# Pairing a minibinder with the strand edges of CsgB

A tyrosine sits just before the last turn of CsgB, a curli production assembly protein from Stutzerimonas urumqiensis, offering a broad aromatic surface in a stretch of mostly smaller side chains. The strands on either side of that turn form the site for a 68-residue minibinder. Every structure and every change in binding described here comes from computation, not experiment.

Target sequence: MGLPSLCSTLRCACLSLCLLGQPLLAADLLAADLLDNADLAPAPAVLSLPAQLQTIQAYAAGVLQLGQDNEAAITQTGADQLAYILQNGTAQQAFILQQGAYNTALIEQIGTGNLAAISQIGSGNDAAIHQHGDYNSATIEQLGDGLSSTVIQYGNGQTVEVIQHR

Starting binder: GRFILRVPGYDPDYELIVERTYKNGTTEDIEFDREEYDPDTDTYYYYLDDDDDDDIDIDTVTIRPKNQ

Folding the sequences together gives this model.
């Protein structure tokens, strides 16, 4: 029954300023850090006690959005995951889902209306999507261990899906 | 392992380049084991089975206008 931990793993992404080059290092830490869970858990029991002692580790997620109407979401479950989304432009959508350990994902979108999604389930997987142009769509799905792919799109209106299973 | 590349609505004025880079830095084009086209969905599928070479670093899929 773990009661507590329900949140921290899922939320770290929303907003980061992160990479914060933070305006300030305010010690309040709500950073993209899991403990921004102030609403979620903090106070008390961050979580199921004993097993959580090591939970504070390295989730790293960052989102930088320049322009208007861009949407991004990162969901990380597990340990030692790394995810970055950079959107420069308008009306772009980027989604990263990581479950497992040691997965790395990067999405870079420059332009208008692009859609990108990365799903990594397993360990040690590496994925990147770069979209430069308008209304392109790209998806990478990795299920397994040690998988690595990059998708690069230039132009407009192109769709590519990569599926790797091991 | 299995690698599937799915390209719906592929515009022939674009080129699709799929490259494999190895840990020693060399890169070569991937030759897929099978290619299929589904006319009902206007989708090209490219398959590569048994992809377990430990020397592989990363596979890169690029689609861009024929230039031009």
């Amino acid at each position: 029954m773990g009661l507590p931990s329900l949140c921290s793993t899922l939320r770290c992404a929303c907003l980061s300023l992160c990479l914060l080059g933070q305006p300030l290092l305010a010690a309040d830490l709500l950073a993209a850090d899991l403990l921004d869970n102030a609403d979620l858990a903090p106070a008390p029991a961050v979580l199921s006690l004993p097993a959580q002692l090591q939970t504070i580790q390295a989730y790293a997620a960052g989102v930088l959005q320049l322009g208007q109407d861009n949407e991004a979401a990162i969901t990380q479950t597990g340990a030692d995951q790394l995810a970055y989304i950079l959107q420069n432009g308008t009306a772009q959508q980027a989604f990263i889902l990581q479950q497992g350990a040691y997965n790395t994902a990067l999405i870079e979108q420059i332009g208008t209306g692009n859609l990108a999604a990365i799903s990594q389930i397993g360990s040690g997987n590496d994925a990147a999507i770069h979209q430069h142009g308008d209304y392109n769509s790209a998806t990478i799905e990795q299920l397994g261990d040690g998988l690595s792919s990059t998708v690069i799109q230039y132009g407009n209106g192109q769709t590519v899906e990569v599926i790797q299973h091991r | 392992g299995r690698f599937i590349l799915r390209v719906p609505g592929y515009d022939p004025d674009y080129e699709l380049i799929v490259e494999r880079t190895y840990k020693n830095g060399t890169t070569e084009d991937i030759e897929f084991d099978r290619e299929e086209y589904d006319p009902d969905t206007d989708t090209y599928y490219y398959y590569l089975d048994d992809d377990d070479d430990d020397d592989i670093d990363i596979d890169t899929v690029t689609i861009r206008p024929k230039n031009q």

The binder's strand 6 pairs backbone to backbone with target residues S148 through Y154, that tyrosine. Its strand 1 pairs with target E161, I163 and H165. Each candidate mutates the working design, the best binder so far, and is compared with it.

## The two paired strands

The first candidate is L5Y, and the modelled interface deteriorates sharply. Binder L5, on strand 1, only grazes target V160, E161 and V162. With tyrosine there, no reliable binding pose emerges. A rigid ring may be hard to fit beside the paired backbones.

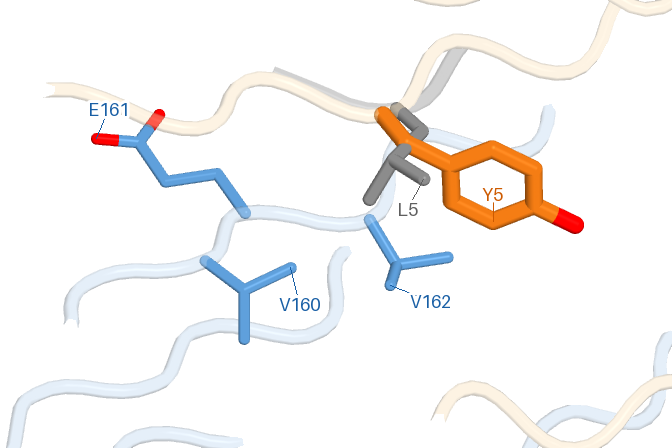
L5Y beside target V160, E161 and V162, with the old side chain in gray, the new one in orange and target residues in blue. These views use one predicted model apiece and draw its polar contacts as dashes; a bond that most other predictions lack is treated as absent in the text.

With T62Y, on strand 6, the modelled interface deteriorates. Binder T62 rests against target I152 and Y154, whereas the tyrosine variant cannot be placed with confidence. Threonine is compact and well suited to strands, and it probably fits between these neighbors more easily.

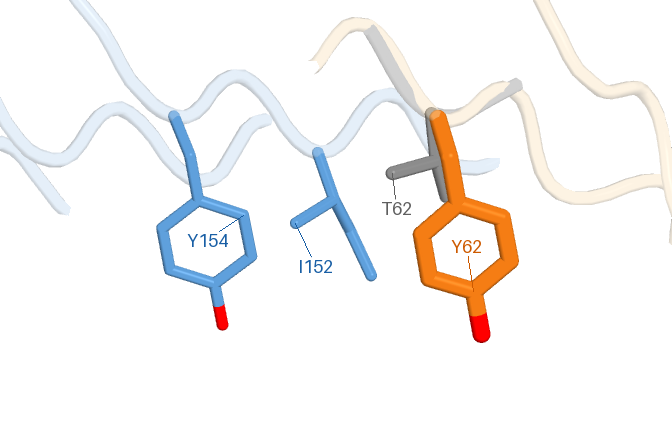
T62Y with target I152 and Y154.

L5F+R6M makes the modelled interface much worse. Binder R6 normally lies along target E161 and forms a salt bridge with it. Methionine cannot supply that charge, and phenylalanine adds bulk next door. The pose becomes uncertain, and either mutation could be responsible.

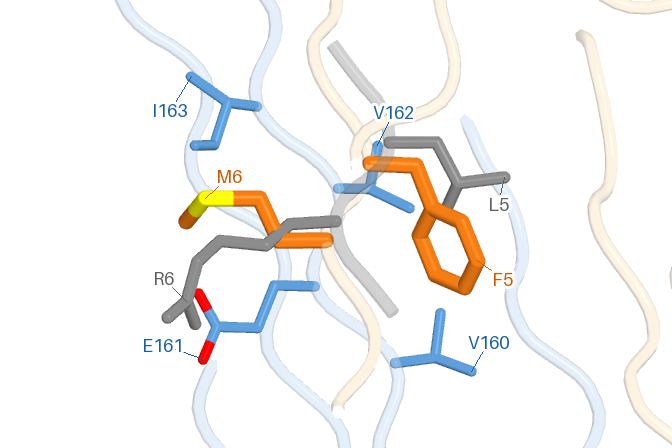
L5F+R6M laid onto the earlier design's pose, with target V160, E161, V162 and I163.

Next comes I58V, and the modelled interface improves. Both residues sit against target S148 and S149 from strand 6, so the contacts don't explain the gain. Valine keeps the strand-friendly branching with one less carbon, which may suit two small serines. This becomes the working design.

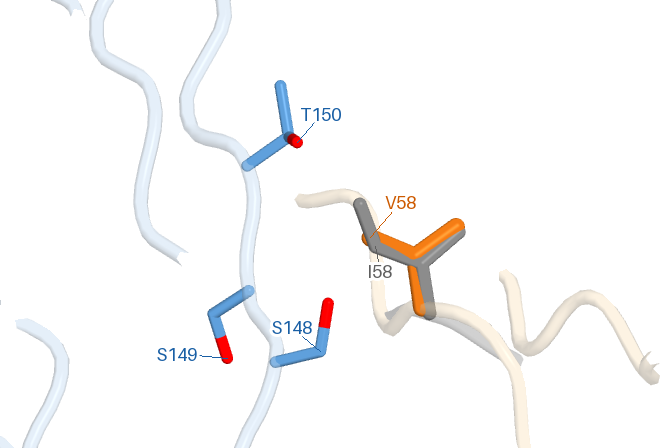
I58V with target S148, S149 and T150.

## The turn and the strands beside it

Under Y14F+R64Q, the modelled interface deteriorates. Binder Y14, on strand 2, leans on target G155 and Q158 and hydrogen-bonds to the backbone of N156. Phenylalanine keeps the packing but loses the bond. Binder Q64 still meets target Y154 as arginine did, while binder I63 loses touch with target Q153. The missing bond is a plausible cause, though the two mutations are not separated here.

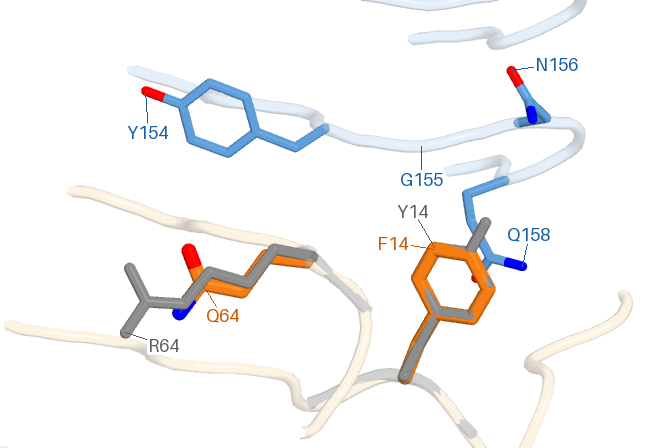
Y14F+R64Q with target Y154, G155, N156 and Q158.

V61I also leaves the modelled interface worse. Binder V61 makes backbone hydrogen bonds with target T150 and I152 and touches V151. Isoleucine keeps all of this and reaches target V162 too. An extra contact is no guarantee of a better fit, and the longer side chain may crowd the space between the target's strands.

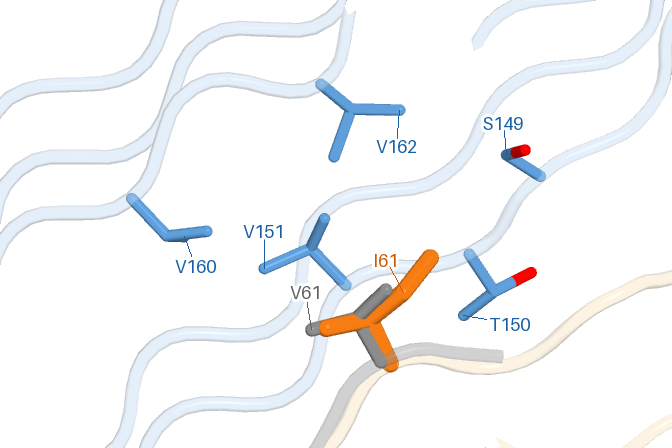
V61I with target S149, T150, V151, V160 and V162.

The modelled interface improves with I4N+Y10L. Binder position 4 keeps its backbone pairing with target I163. In the binder's loop, Y10 has no lasting target contact, while leucine brushes target Q158. Binder D11 gains a hydrogen bond from its backbone to Q158, and binder L5 settles against target V162, although binder I63 loses target Q153. The loop may be sitting better against the turn. Both mutations carry forward.

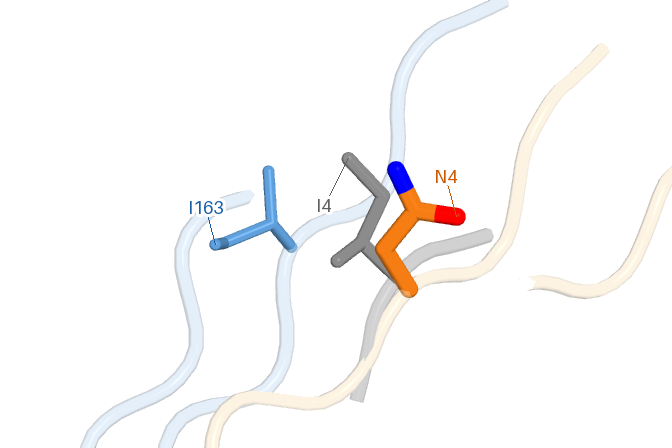
I4N with target I163.

When Y14F is tried alone, the modelled interface deteriorates severely. The tyrosine's contacts with target G155, N156 and Q158 give way to an uncertain pose. Only a hydroxyl has been removed, which suggests that its bond to the N156 backbone helps anchor the binder at the turn.

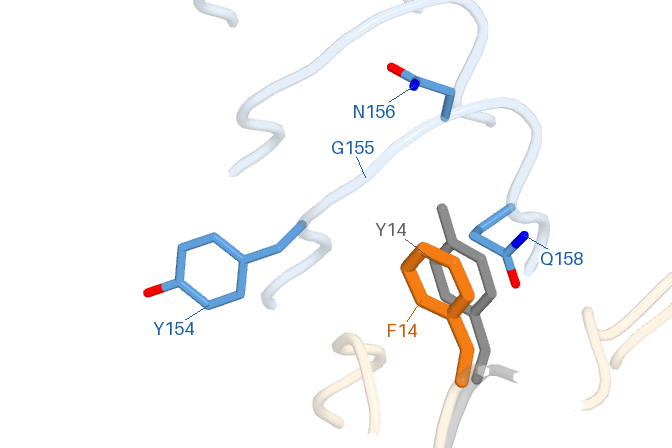
Y14F with target Y154, G155, N156 and Q158.

## Strand 1 side chains

R6D brings a steep decline in the modelled interface. The backbone pairing with target E161 survives, but arginine's packing and salt bridge are gone. Aspartate instead places a negative charge beside the glutamate, likely turning attraction into repulsion.

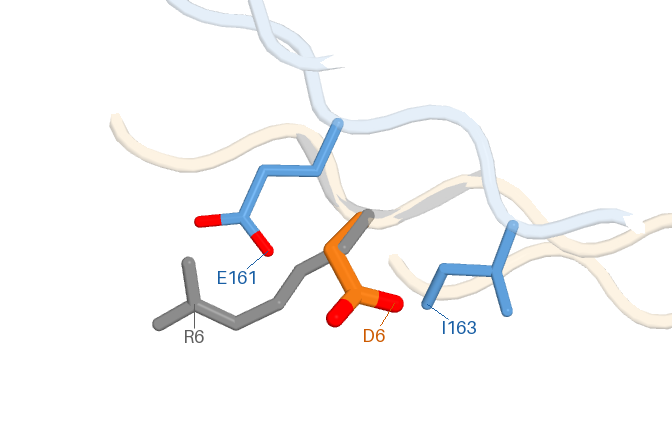
R6D with target E161 and I163.

For F3Y+L5Y, the modelled interface deteriorates badly. Binder F3 lies against target V162 and Q164, and binder L5 shares V162. With two tyrosines, no dependable pose is found. L5Y has already had that effect alone, so this says little about F3Y.

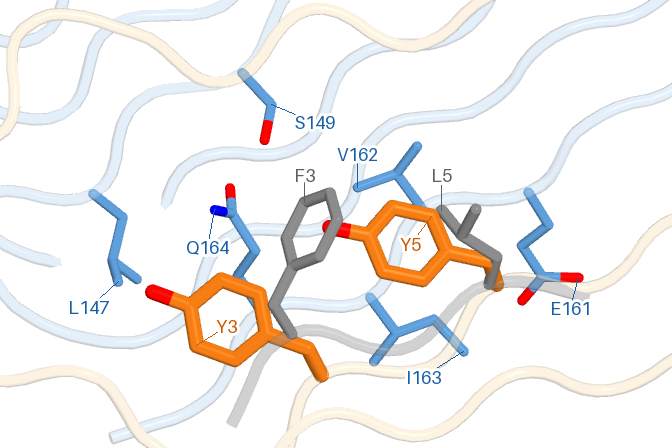
F3Y+L5Y with target L147, S149, E161, V162, I163 and Q164.

## Around the target's C-terminus

With D51E, the modelled interface improves. The backbone of binder D51 bonds to target R166 in the starting design, but by now this loop position has no steady contact, and glutamate adds none. Its neighbor D52, however, gains packing against R166, its salt-bridge partner. The benefit may therefore be indirect, through the shape of the acidic loop. E51 joins the working design.

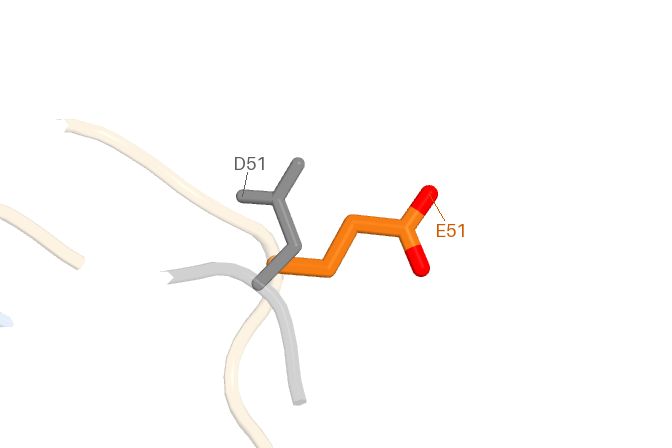
D51E, with no target residue close enough to be drawn.

D50L sends the modelled interface sharply downhill. Binder D50, on strand 5, makes no persistent target contact. Leucine does reach target R166, but binder D52 loses its packing there. A hydrophobic contact seems a poor trade for disturbing the acidic residues around this positive charge.

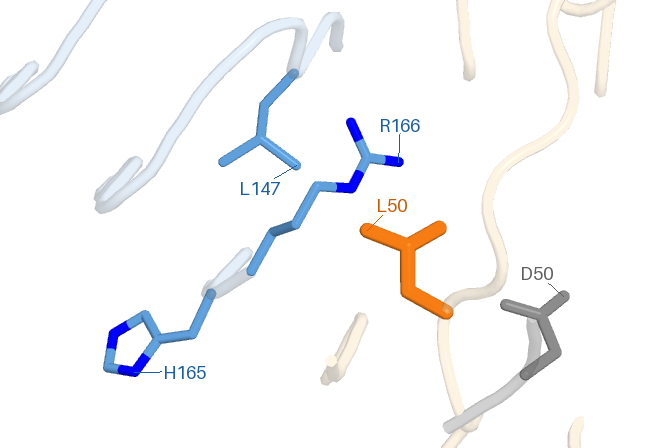
D50L with target L147, H165 and R166.

R2E+D57E improves the modelled interface. Binder position 2 keeps its backbone pairing with target H165, though arginine's packing against the histidine disappears. Binder position 57 keeps its backbone bond to target S148. Extra negative charge near target R166 might help, but the contacts offer no clear explanation, and neither mutation can claim the credit. Both are kept.

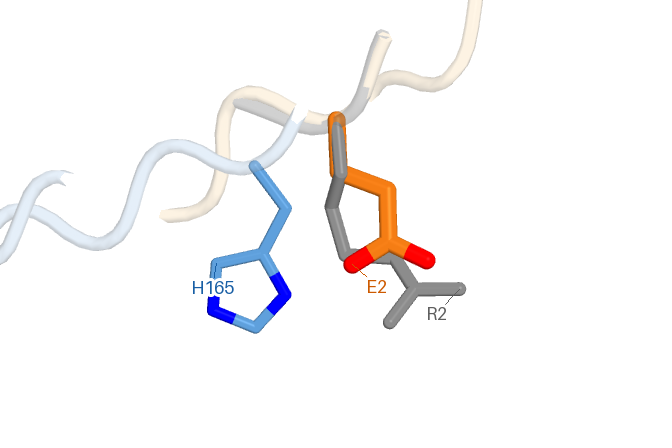
R2E with target H165.

## The loop and strand facing Q158 to V162

Reverting the loop with L10Y makes the modelled interface deteriorate. Leucine's light touch on target Q158 vanishes, as does the bond from binder D11's backbone to that residue. This supports a role for leucine in the earlier paired gain, probably by positioning the loop.

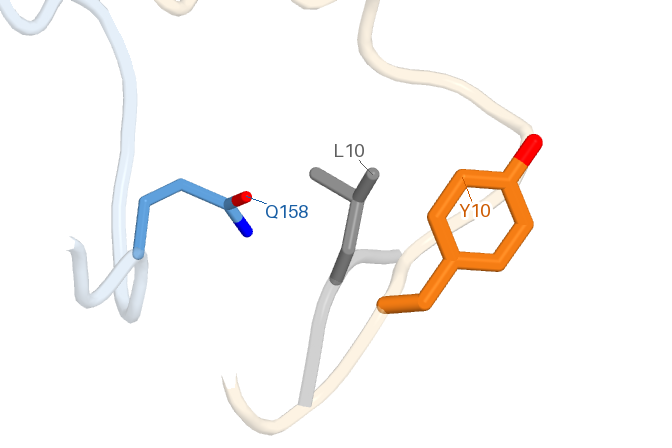
L10Y with target Q158.

With L5F alone, the modelled interface is far worse. Phenylalanine contacts target V162 just as leucine does, yet binder D52 loses its packing against target R166. The ring may nudge the binder out of position, though the contacts hardly account for so large a drop. Every candidate with an aromatic residue here fares much worse than its leucine parent.

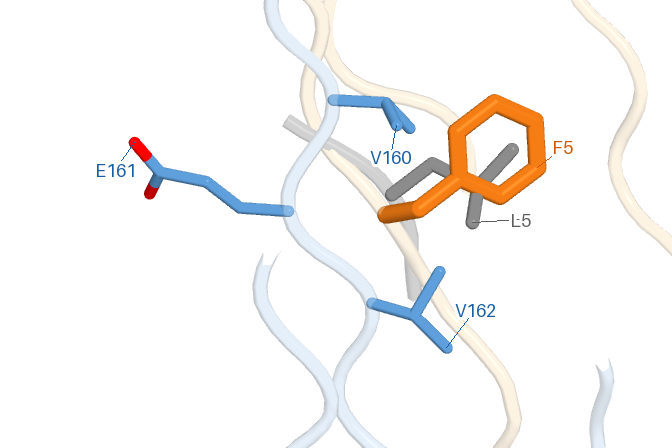
L5F with target V160, E161 and V162.

The modelled interface deteriorates with R6A+D53Q. Alanine preserves the backbone pairing with target E161 but gives up the packing and salt bridge. In the binder's acidic loop, D53 has no steady contact and glutamine just skims target R166. The lost bridge is the likelier cause, in line with R6D, but it is not isolated here.

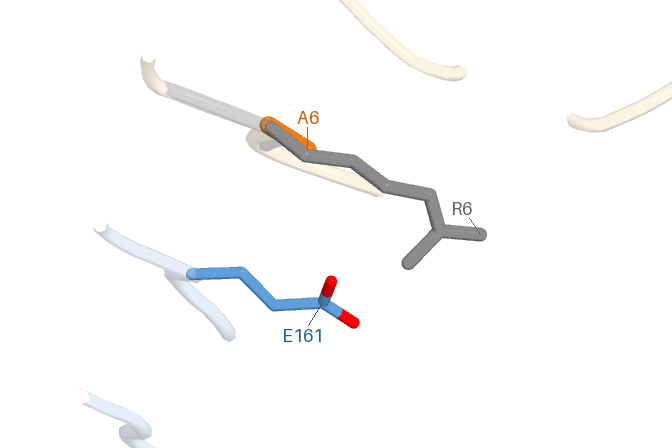
R6A with target E161.

## What CsgB wants from a binder

The best design carries R2E+I4N+Y10L+D51E+D57E+I58V. Its modelled interface is much improved over the start and is predicted with confidence.

Final binder: GEFNLRVPGLDPDYELIVERTYKNGTTEDIEFDREEYDPDTDTYYYYLDDEDDDDIEVDTVTIRPKNQ

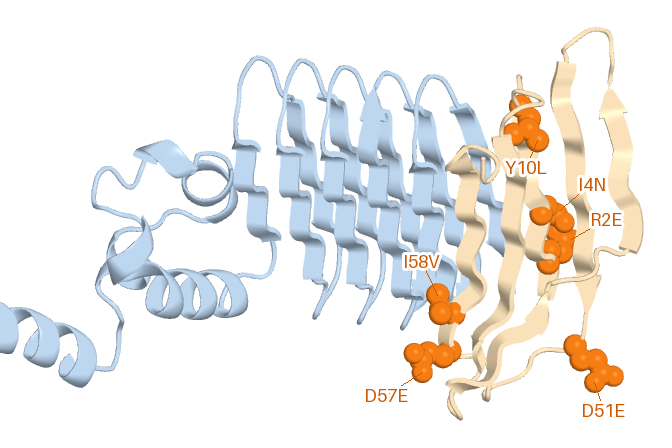
The final complex, with the target in pale blue, the binder in pale orange and the side chains that differ from the start as orange spheres.

The predictions favor a binder that pairs with both target strands. Binder positions 2, 4 and 6 bond through their backbones to target H165, I163 and E161, while positions 59, 61 and 63 pair along target S148 to Y154. Binder T62, R64 and P65 gather around the Y154 ring, and F3 covers target V162 and Q164.

Along these strands, the models prefer modest side chains at several binder positions: leucine at 5, valine at 58 and 61, and threonine at 62. At the turn, they favor tyrosine at binder 14, with its hydroxyl free to reach target N156, and leucine at 10 beside target Q158. They also favor matching charges, with binder R6 opposite target E161 and an acidic loop presenting D52 to target R166.

The changes predicted to weaken binding are the ones to avoid: aromatic rings at binder 5, tyrosine at 10 or 62, isoleucine at 61, loss of the hydroxyl at 14, a negative charge at 6 and leucine in place of D50.